Mutations in a minibinder against a bacterial response regulator

The target is a bacterial response regulator containing a CheY-like receiver domain and a winged-helix DNA-binding domain.

Target sequence: MTRERKPVILLIEDNPGDVRLTCKTLEKRKIEAEVVVVKDGAEAMAYLRQSERQADARLPDIILLDLNLPKKDGREILAEIKQDPQLMVIPVIALTSSKSEDDVVRSYRLQANSYIIKPSSWDEYERVISATLNYWLRIAKLPDR

Starting binder sequence: SARERYMQIMIYNVNKAKRYVRAIEADSDADPGEIAALKLILESNKALLLREFGDKHEQIREALQ

Folding the sequences together gives this model.
């Protein structure tokens, strides 16, 4: 049992309410993680690419990616992450507020490791997010860990 | 190589998810929403493993079952 530091979650989300819900869920469920929030693809890729120039820069352990960013940005970010040999190993959990099955299908085609359709109720959202993060942070084997 | 390491991590995680889903389904106190979320994770990771690496490796075929 050699976990000596908090996991890092990169949250790619431009909706402040959804950022707050995610962070509140982590706090309520006592999931210890550092959350780094970026609001678009440019910020996300800048954060993810900083390790190329800094030996001590930390890649996130998990990426939460809201597909409802400005048009096409979420799909492009996902594709870019999964085409990069250094980034592809990071689990990407796609989030969508859309009730459209098209967003779900696109997530599968765009190689997300899992996806969440944001439920309408607060309690269900907390359960789904908590279950998903617990799996990826505590059960699954993460890269470089 | 990084790609081979990713493949091995994915195989491991698919197998781990299979065991974890089985365990939580047997737990009478388990939240149905949690079970549903984990099943989606498992199916997504199986699909991703197959798409990225195909099914030529026996370990992949076993994980996909």
């Amino acid at each position: 049992m050699t976990r000596e530091r908090k996991p890092v979650i990169l949250l790619i989300e431009d909706n402040p309410g959804d950022v707050r819900l995610t962070c509140k869920t982590l706090e309520k469920r006592k999931i210890e993680a550092e959350v780094v929030v970026v609001k678009d693809g440019a910020e996300a890729m800048a954060y993810l690419r900083q390790s190329e120039r800094q030996a001590d820069a930390r890649l996130p352990d998990i990426i939460l990616l809201d597909l409802n960013l400005p048009k096409k940005d979420g799909r492009e970010i996902l594709a870019e992450i999964k085409q990069d040999p250094q980034l592809m190993v990071i689990p990407v959990i796609a989030l969508t507020s859309s009730k459209s099955e098209d967003d779900v299908v696109r997530s599968y085609r765009l190689q997300a490791n899992s996806y969440i359709i944001k439920p309408s109720s607060w309690d269900e959202y907390e359960r789904v997010i908590s279950a998903t993060l617990n799996y990826w942070l505590r059960i699954a084997k993460l890269p470089d860990r | 190589s990084a790609r081979e390491r990713y493949m091995q991590i994915m195989i491991y995680n698919v197998n781990k998810a299979k065991r974890y889903v089985r365990a939580i389904e047997a737990d009478s106190d388990a939240d149905p929403g949690e079970i549903a979320a984990l099943k989606l994770i498992l199916e997504s990771n199986k699909a991703l493993l197959l798409r990225e690496f195909g099914d030529k490796h026996e370990q992949i075929r076993e994980a996909l079952q």

All structures and effects on binding are computed predictions, plausible estimates that have not been measured.

Round 1 puts methionine in place of Ile41 and lysine in place of Leu50, both in the binder's second helix. Ile41 rests against the target's Ser114, Thr132, Tyr135 and Trp136, while Leu50 makes no lasting contact. Following these mutations, the binder is predicted to hold the target about as tightly as the starting design, which remains the parent. Met41 keeps only the aromatic partners and Lys50 stays off the target, so a flexible hydrophobic residue seems acceptable at position 41.

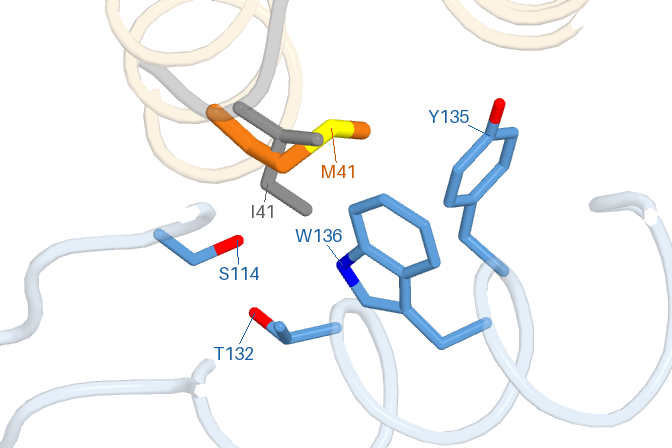
Methionine (orange) in place of Ile41 (gray), with the target's Ser114, Thr132, Tyr135 and Trp136 in blue. These views use one predicted model apiece and draw its polar contacts as dashes; the text counts only contacts that most of the models share.

Round 2 tries lysine in place of Ile9, a first-helix residue lying against the target's Pro143. This mutation is thought to leave the binder less able to bind. Lys9 only grazes the target's Val89, and the binder shifts, forming new contacts but losing the hydrogen bond from its Asn13 to the target's Lys141 backbone. A charged side chain probably suits this nonpolar contact poorly.

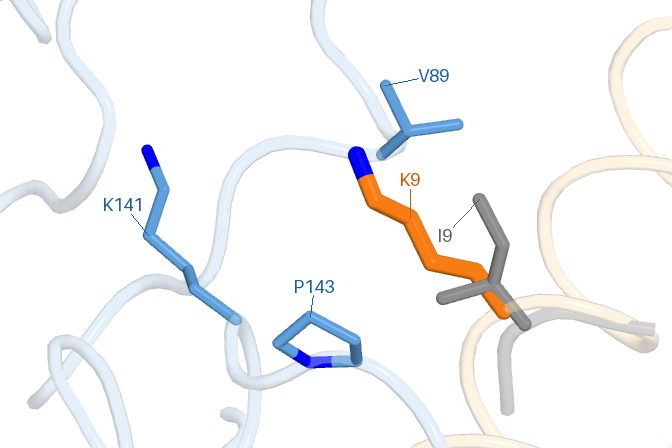
Lysine in place of Ile9, with the target's Val89, Lys141 and Pro143.

Round 3 puts histidine in place of Ile41, amid the target's Ser114, Thr132, Tyr135 and Trp136. With this mutation, predicted binding goes down. His41 hydrogen-bonds to Ser114 and keeps both aromatic partners, but loses Thr132. The rigid, polar ring may fit too awkwardly for the new bond to compensate.

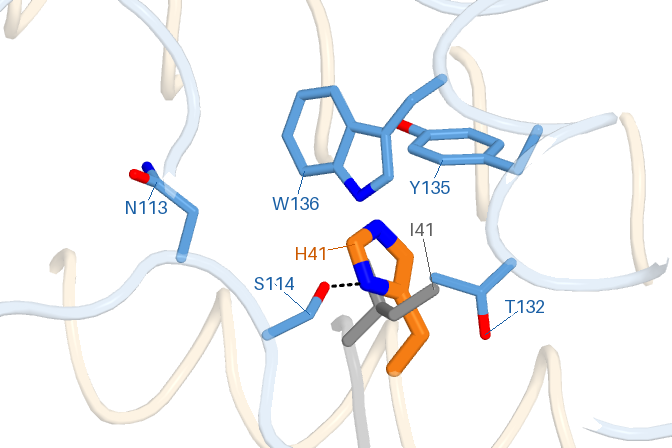
Histidine in place of Ile41, with the target's Ser114, Thr132, Tyr135 and Trp136.

Round 4 combines tryptophan in place of Arg3 with tryptophan in place of Asn45. Arg3, in the first helix, brushes the target's Met88; Asn45, in the second, hydrogen-bonds to the target's Asn113 and touches its Trp136. Following these mutations, the binder is expected to bind far less tightly. No reliable bound arrangement emerges. Crowding at the more closely engaged position 45 is a plausible cause, but neither mutation is tested alone.

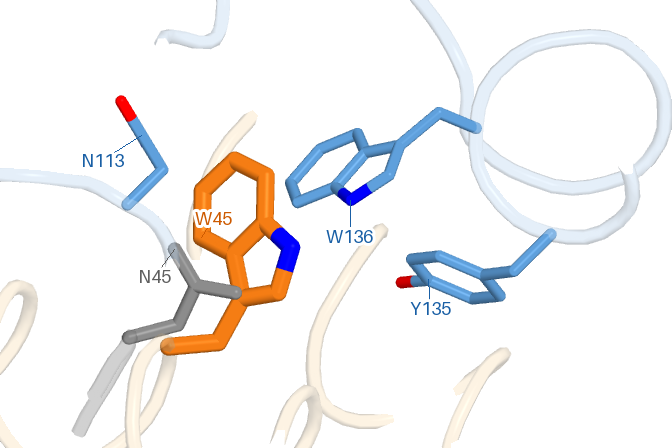
Tryptophan in place of Asn45, with the target's Asn113, Tyr135 and Trp136.

Round 5 puts histidine in place of Tyr12, which lies in the first helix against the target's Lys141. The variant is thought to be about as able to bind as the parent. His12 keeps the same contact, suggesting that a smaller ring is enough here.

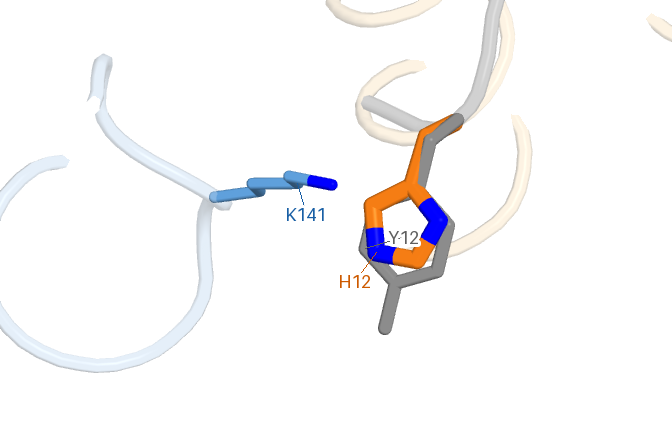
Histidine in place of Tyr12, with the target's Lys141.

Round 6 tries lysine in place of Arg5 and leucine in place of Arg51. Arg5, in the first helix, forms a salt bridge with the target's Asp144, and Arg51, in the second, skims the target's Leu110 and Gln111. With both mutations, predicted binding stays put. Lys5 loses the bridge and Leu51 settles against the target's Arg109. Either the bridge contributes little or the changes offset each other.

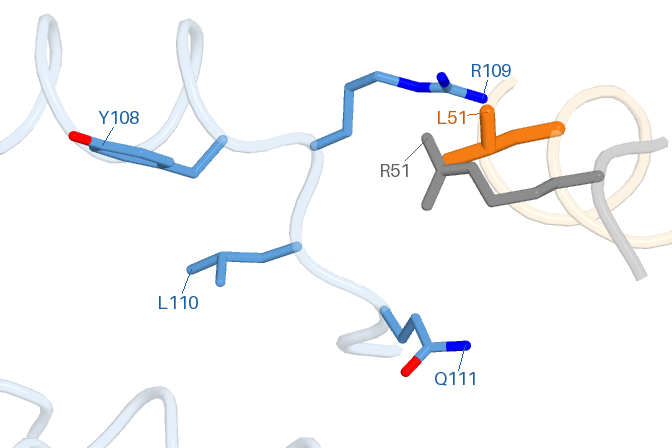
Leucine in place of Arg51, with the target's Tyr108, Arg109, Leu110 and Gln111.

Round 7 puts glutamate in place of Lys16, a first-helix residue resting on the target's Ile139. Following this charge reversal, the binder is predicted to bind about as tightly as the parent. Glu16 hardly reaches Ile139, so neither the positive charge nor close packing appears essential here.

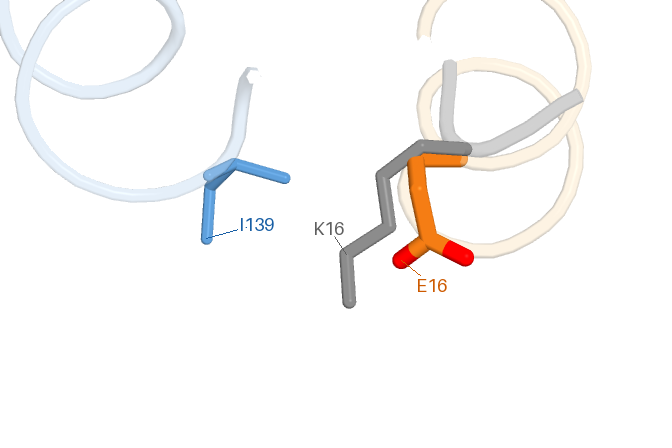
Glutamate in place of Lys16, with the target's Ile139.

Round 8 tries threonine in place of Asp31, which sits in the loop between the first two helices and forms a salt bridge with the target's Arg127. The mutation is thought to leave the binder better able to bind, and this variant becomes the parent. Thr31 now lies against Arg127, as does the binder's Glu34. Close packing around the long arginine side chain may be worth more than the original charge pair, for which water competes.

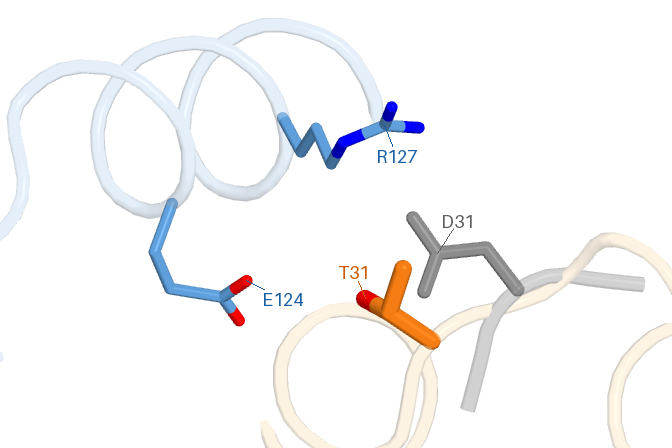
Threonine in place of Asp31, with the target's Glu124 and Arg127.

Round 9 combines leucine in place of Lys16 with phenylalanine in place of Tyr20. Both first-helix residues touch the target's Ile139, and Tyr20 also meets the target's Tyr135 and hydrogen-bonds to its Asn134. With these mutations, predicted binding drops sharply. Both new residues keep Ile139, but Phe20, lacking the hydroxyl, loses the hydrogen bond and also leaves Tyr135. Keeping a bulky ring without its polar contact may be costly, although a contribution from Leu16 cannot be excluded.

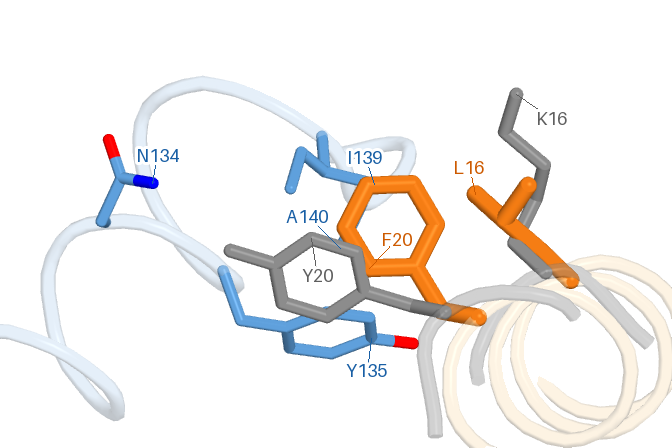
Phenylalanine in place of Tyr20 and leucine in place of Lys16, with the target's Asn134, Tyr135 and Ile139.

Round 10 puts aspartate in place of Asn13. This first-helix residue touches the target's Ala140, hydrogen-bonds to the target's Lys141 backbone, and uses its own backbone to bond with the target's Tyr135. Following the mutation, the binder is expected to bind far less tightly. Asp13 keeps everything except the bond to Lys141. Aspartate lacks the amide's hydrogen-bond donor, and it probably leaves an unfavorable negative charge beside a backbone carbonyl.

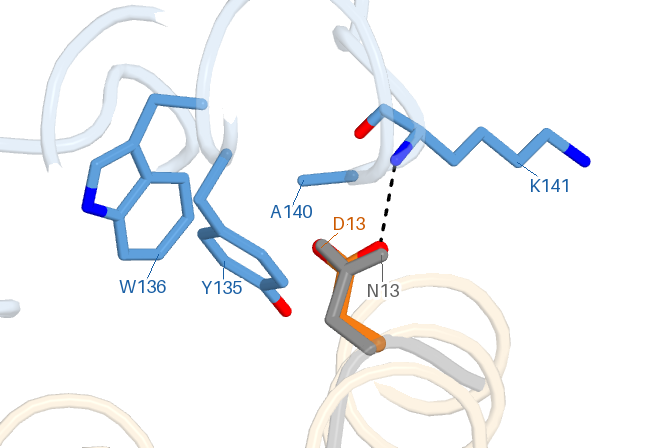
Aspartate in place of Asn13, with the target's Tyr135, Ala140 and Lys141.

Round 11 tries isoleucine in place of Asn45, which in the current parent touches only the target's Trp136. The variant is thought to be better able to bind and becomes the parent, carrying Thr31 with it. Ile45 lies against both Trp136 and the target's Asn113. A moderately sized hydrocarbon likely suits the indole ring better than an amide with no hydrogen bond to the target.

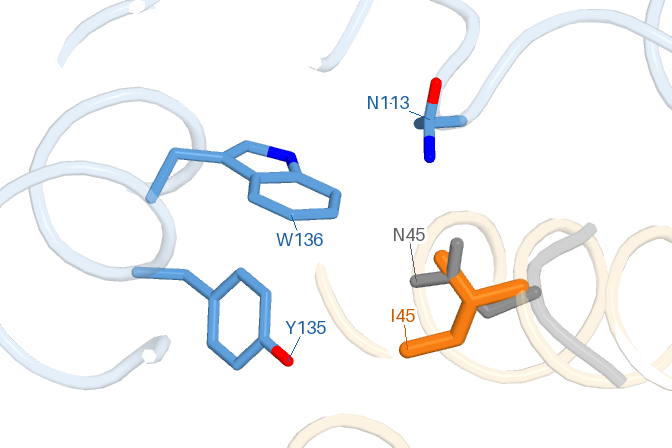
Isoleucine in place of Asn45, with the target's Asn113, Tyr135 and Trp136.

Round 12 combines phenylalanine in place of Ile24 with threonine in place of Ile41. Ile24, in the first helix, has no consistent partner, while Ile41 touches the target's Thr132, Tyr135 and Trp136. With these mutations, predicted binding goes up, and both pass into the new parent. Phe24 reaches the target's Ala131. Thr41 gives up Thr132 and Trp136, keeps Tyr135 and hydrogen-bonds to the target's Ser114. The target's Arg127 also gains a salt bridge with the binder's Glu34 and a hydrogen bond with the binder's Asp29 backbone. The gain may come from the ring's longer reach, from a polar group more compact than histidine, or from both.

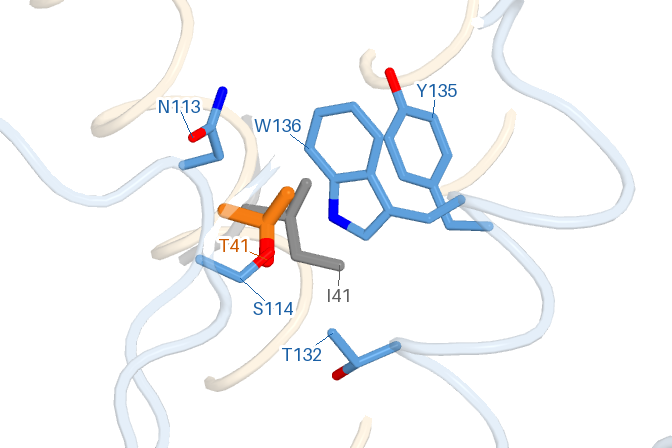
Threonine in place of Ile41, with the target's Ser114, Thr132, Tyr135 and Trp136.

Round 13 puts aspartate in place of Glu43, a second-helix residue with no stable contact on the target. Following the mutation, the binder is predicted to bind about as tightly as the parent. Asp43 also stays clear of the target, which probably explains why shortening the side chain matters little.

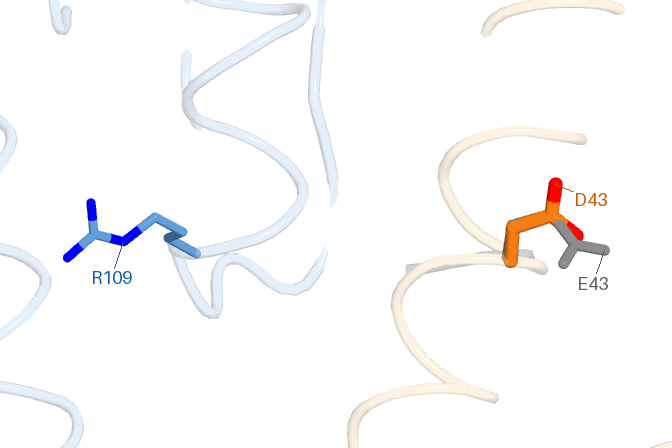
Aspartate in place of Glu43, with the target's Arg109.

Round 14 tries lysine in place of Ala17, where the first helix meets the target's Tyr135. The mutation is thought to leave the binder much less able to bind. The variant cannot be placed on the target with confidence, so its contacts are unknown. A space that fits a methyl group presumably cannot take a long, charged side chain.

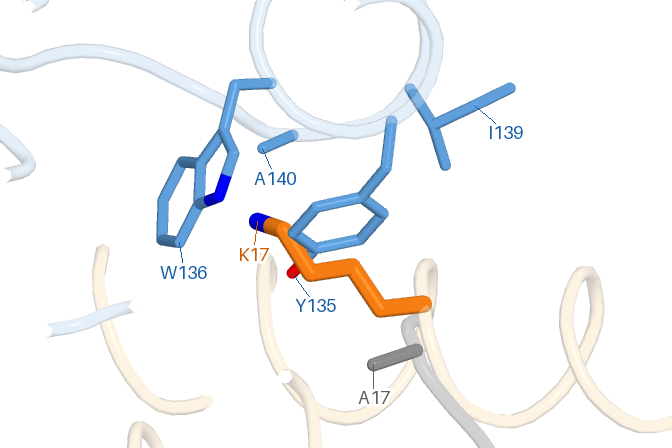
Lysine in place of Ala17, overlaid on the parent's pose, with the target's Tyr135, Trp136, Ile139 and Ala140.

Round 15 puts arginine in place of Glu43, which has no partner on the target. With this mutation, predicted binding is essentially unchanged. Arg43 forms a salt bridge with the target's Glu101 and touches its Val105, but the added contacts bring no evident benefit. They may only repay the cost of immobilizing a flexible side chain at the edge of the interface.

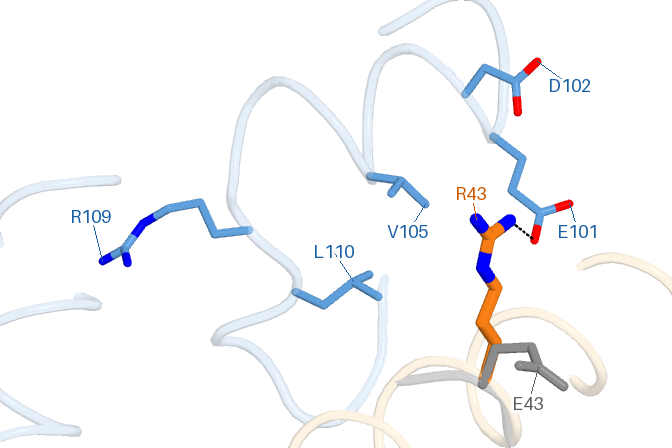
Arginine in place of Glu43, with the target's Glu101, Val105 and Arg109.

Round 16 tries tryptophan in place of Ser44, a second-helix residue in glancing contact with the target's Ala112 and Asn113. Following the mutation, the binder is expected to bind far less tightly. Trp44 lies against the target's Tyr108, Arg109, Ala112 and Tyr115, so the contacts alone do not explain the loss. Accommodating so large a ring may strain the fit.

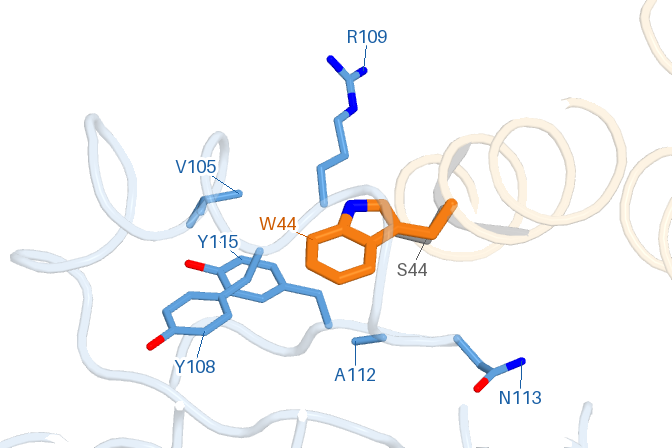
Tryptophan in place of Ser44, with the target's Tyr108, Arg109, Ala112 and Tyr115.

Round 17 combines glutamate in place of Ala2 with alanine in place of Tyr20. Ala2, early in the first helix, makes no regular contact; Tyr20 now touches the target's Tyr135 and Ile139 and hydrogen-bonds to its Ala131 backbone. The variant is thought to be about as able to bind as the parent. Glu2 stays off the target, and Ala20 loses the bond and only brushes Tyr135 and Ile139. Tyrosine thus seems dispensable in this parent, despite round 9, perhaps because the binder's Phe24 now supports the same region.

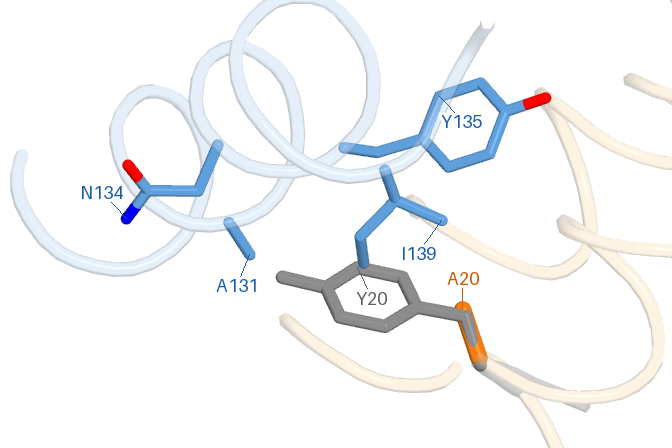
Alanine in place of Tyr20, with the target's Ala131, Tyr135 and Ile139.

Round 18 puts valine in place of Lys16, which touches the target's Ile139, and alanine in place of Ser44, which skims the target's Ala112 and Asn113. With these mutations, predicted binding stays put. Val16 keeps Ile139, and Ala44 meets the target's Asn113 and Tyr115 as the binder's Leu40 leaves Tyr115. This is consistent with a tolerant position 16 and with small residues fitting at position 44.

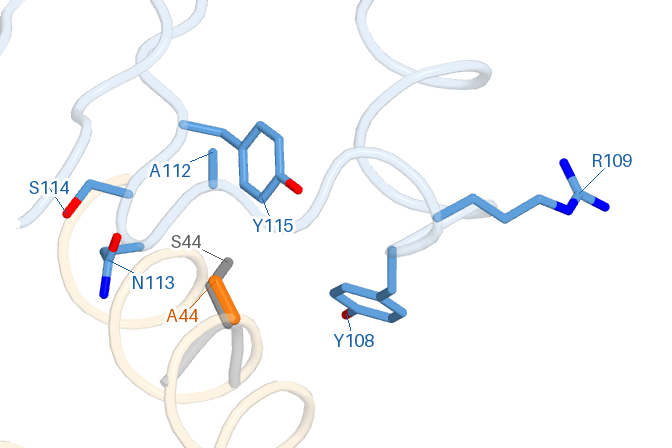
Alanine in place of Ser44, with the target's Ala112, Asn113 and Tyr115.

Round 19 tries tyrosine in place of Ile9, which in this parent rests on the target's Lys141 and Pro143. Following the mutation, the binder is predicted to bind about as tightly as the parent. Tyr9 keeps Lys141 and exchanges Pro143 for the target's Leu142. An uncharged ring apparently supplies the packing that lysine does not.

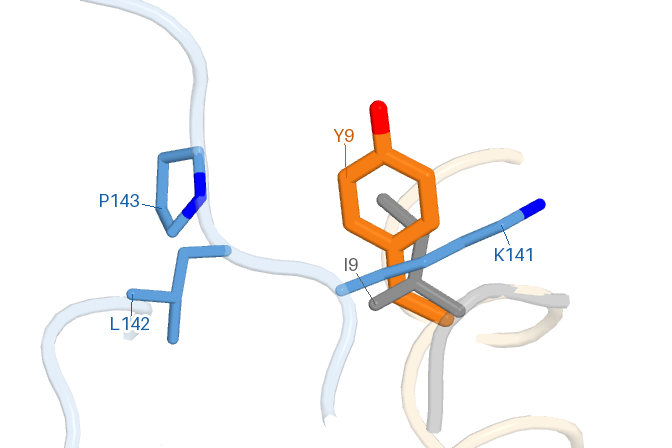
Tyrosine in place of Ile9, with the target's Lys141, Leu142 and Pro143.

The best design overall is the parent from round 12, which is predicted to bind far better than the starting design. It carries phenylalanine in place of Ile24, threonine in place of Asp31, threonine in place of Ile41 and isoleucine in place of Asn45.

Final binder sequence: SARERYMQIMIYNVNKAKRYVRAFEADSDATPGEIAALKLTLESIKALLLREFGDKHEQIREALQ

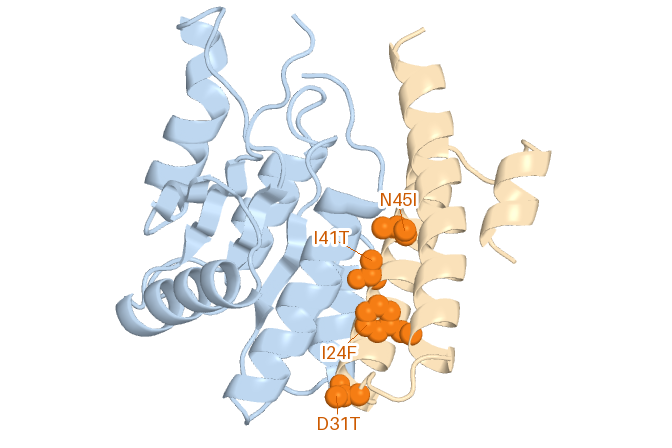
The final complex, with the target in pale blue, the binder in pale orange and the side chains that differ from the start as orange spheres.

The predictions favor a binder whose helices fit closely around the target's Tyr135 and Trp136. On the first helix, they favor an amide at position 13 to bond with the target's Lys141 backbone, a small residue such as alanine at 17, and an uncharged packing residue at 9. On the second, they favor a medium-sized hydrophobic residue at 45 and a small one at 44. Threonine at 41, bonding to the target's Ser114, is favored together with phenylalanine at 24, which covers the target's Ala131. In the binder's loop, threonine is preferred to aspartate at 31, beside the target's Arg127.

Binder positions 12 and 43 appear tolerant, as does 16 for glutamate or valine, and an extra peripheral salt bridge brings no predicted gain. The predictions argue against lysine at 9 or 17, aspartate at 13, histidine at 41 and tryptophan at 44, and against pairing leucine at 16 with phenylalanine at 20 or tryptophan at 3 with tryptophan at 45. Overall, they favor side chains sized to the available space, with no added charge at the center of the interface.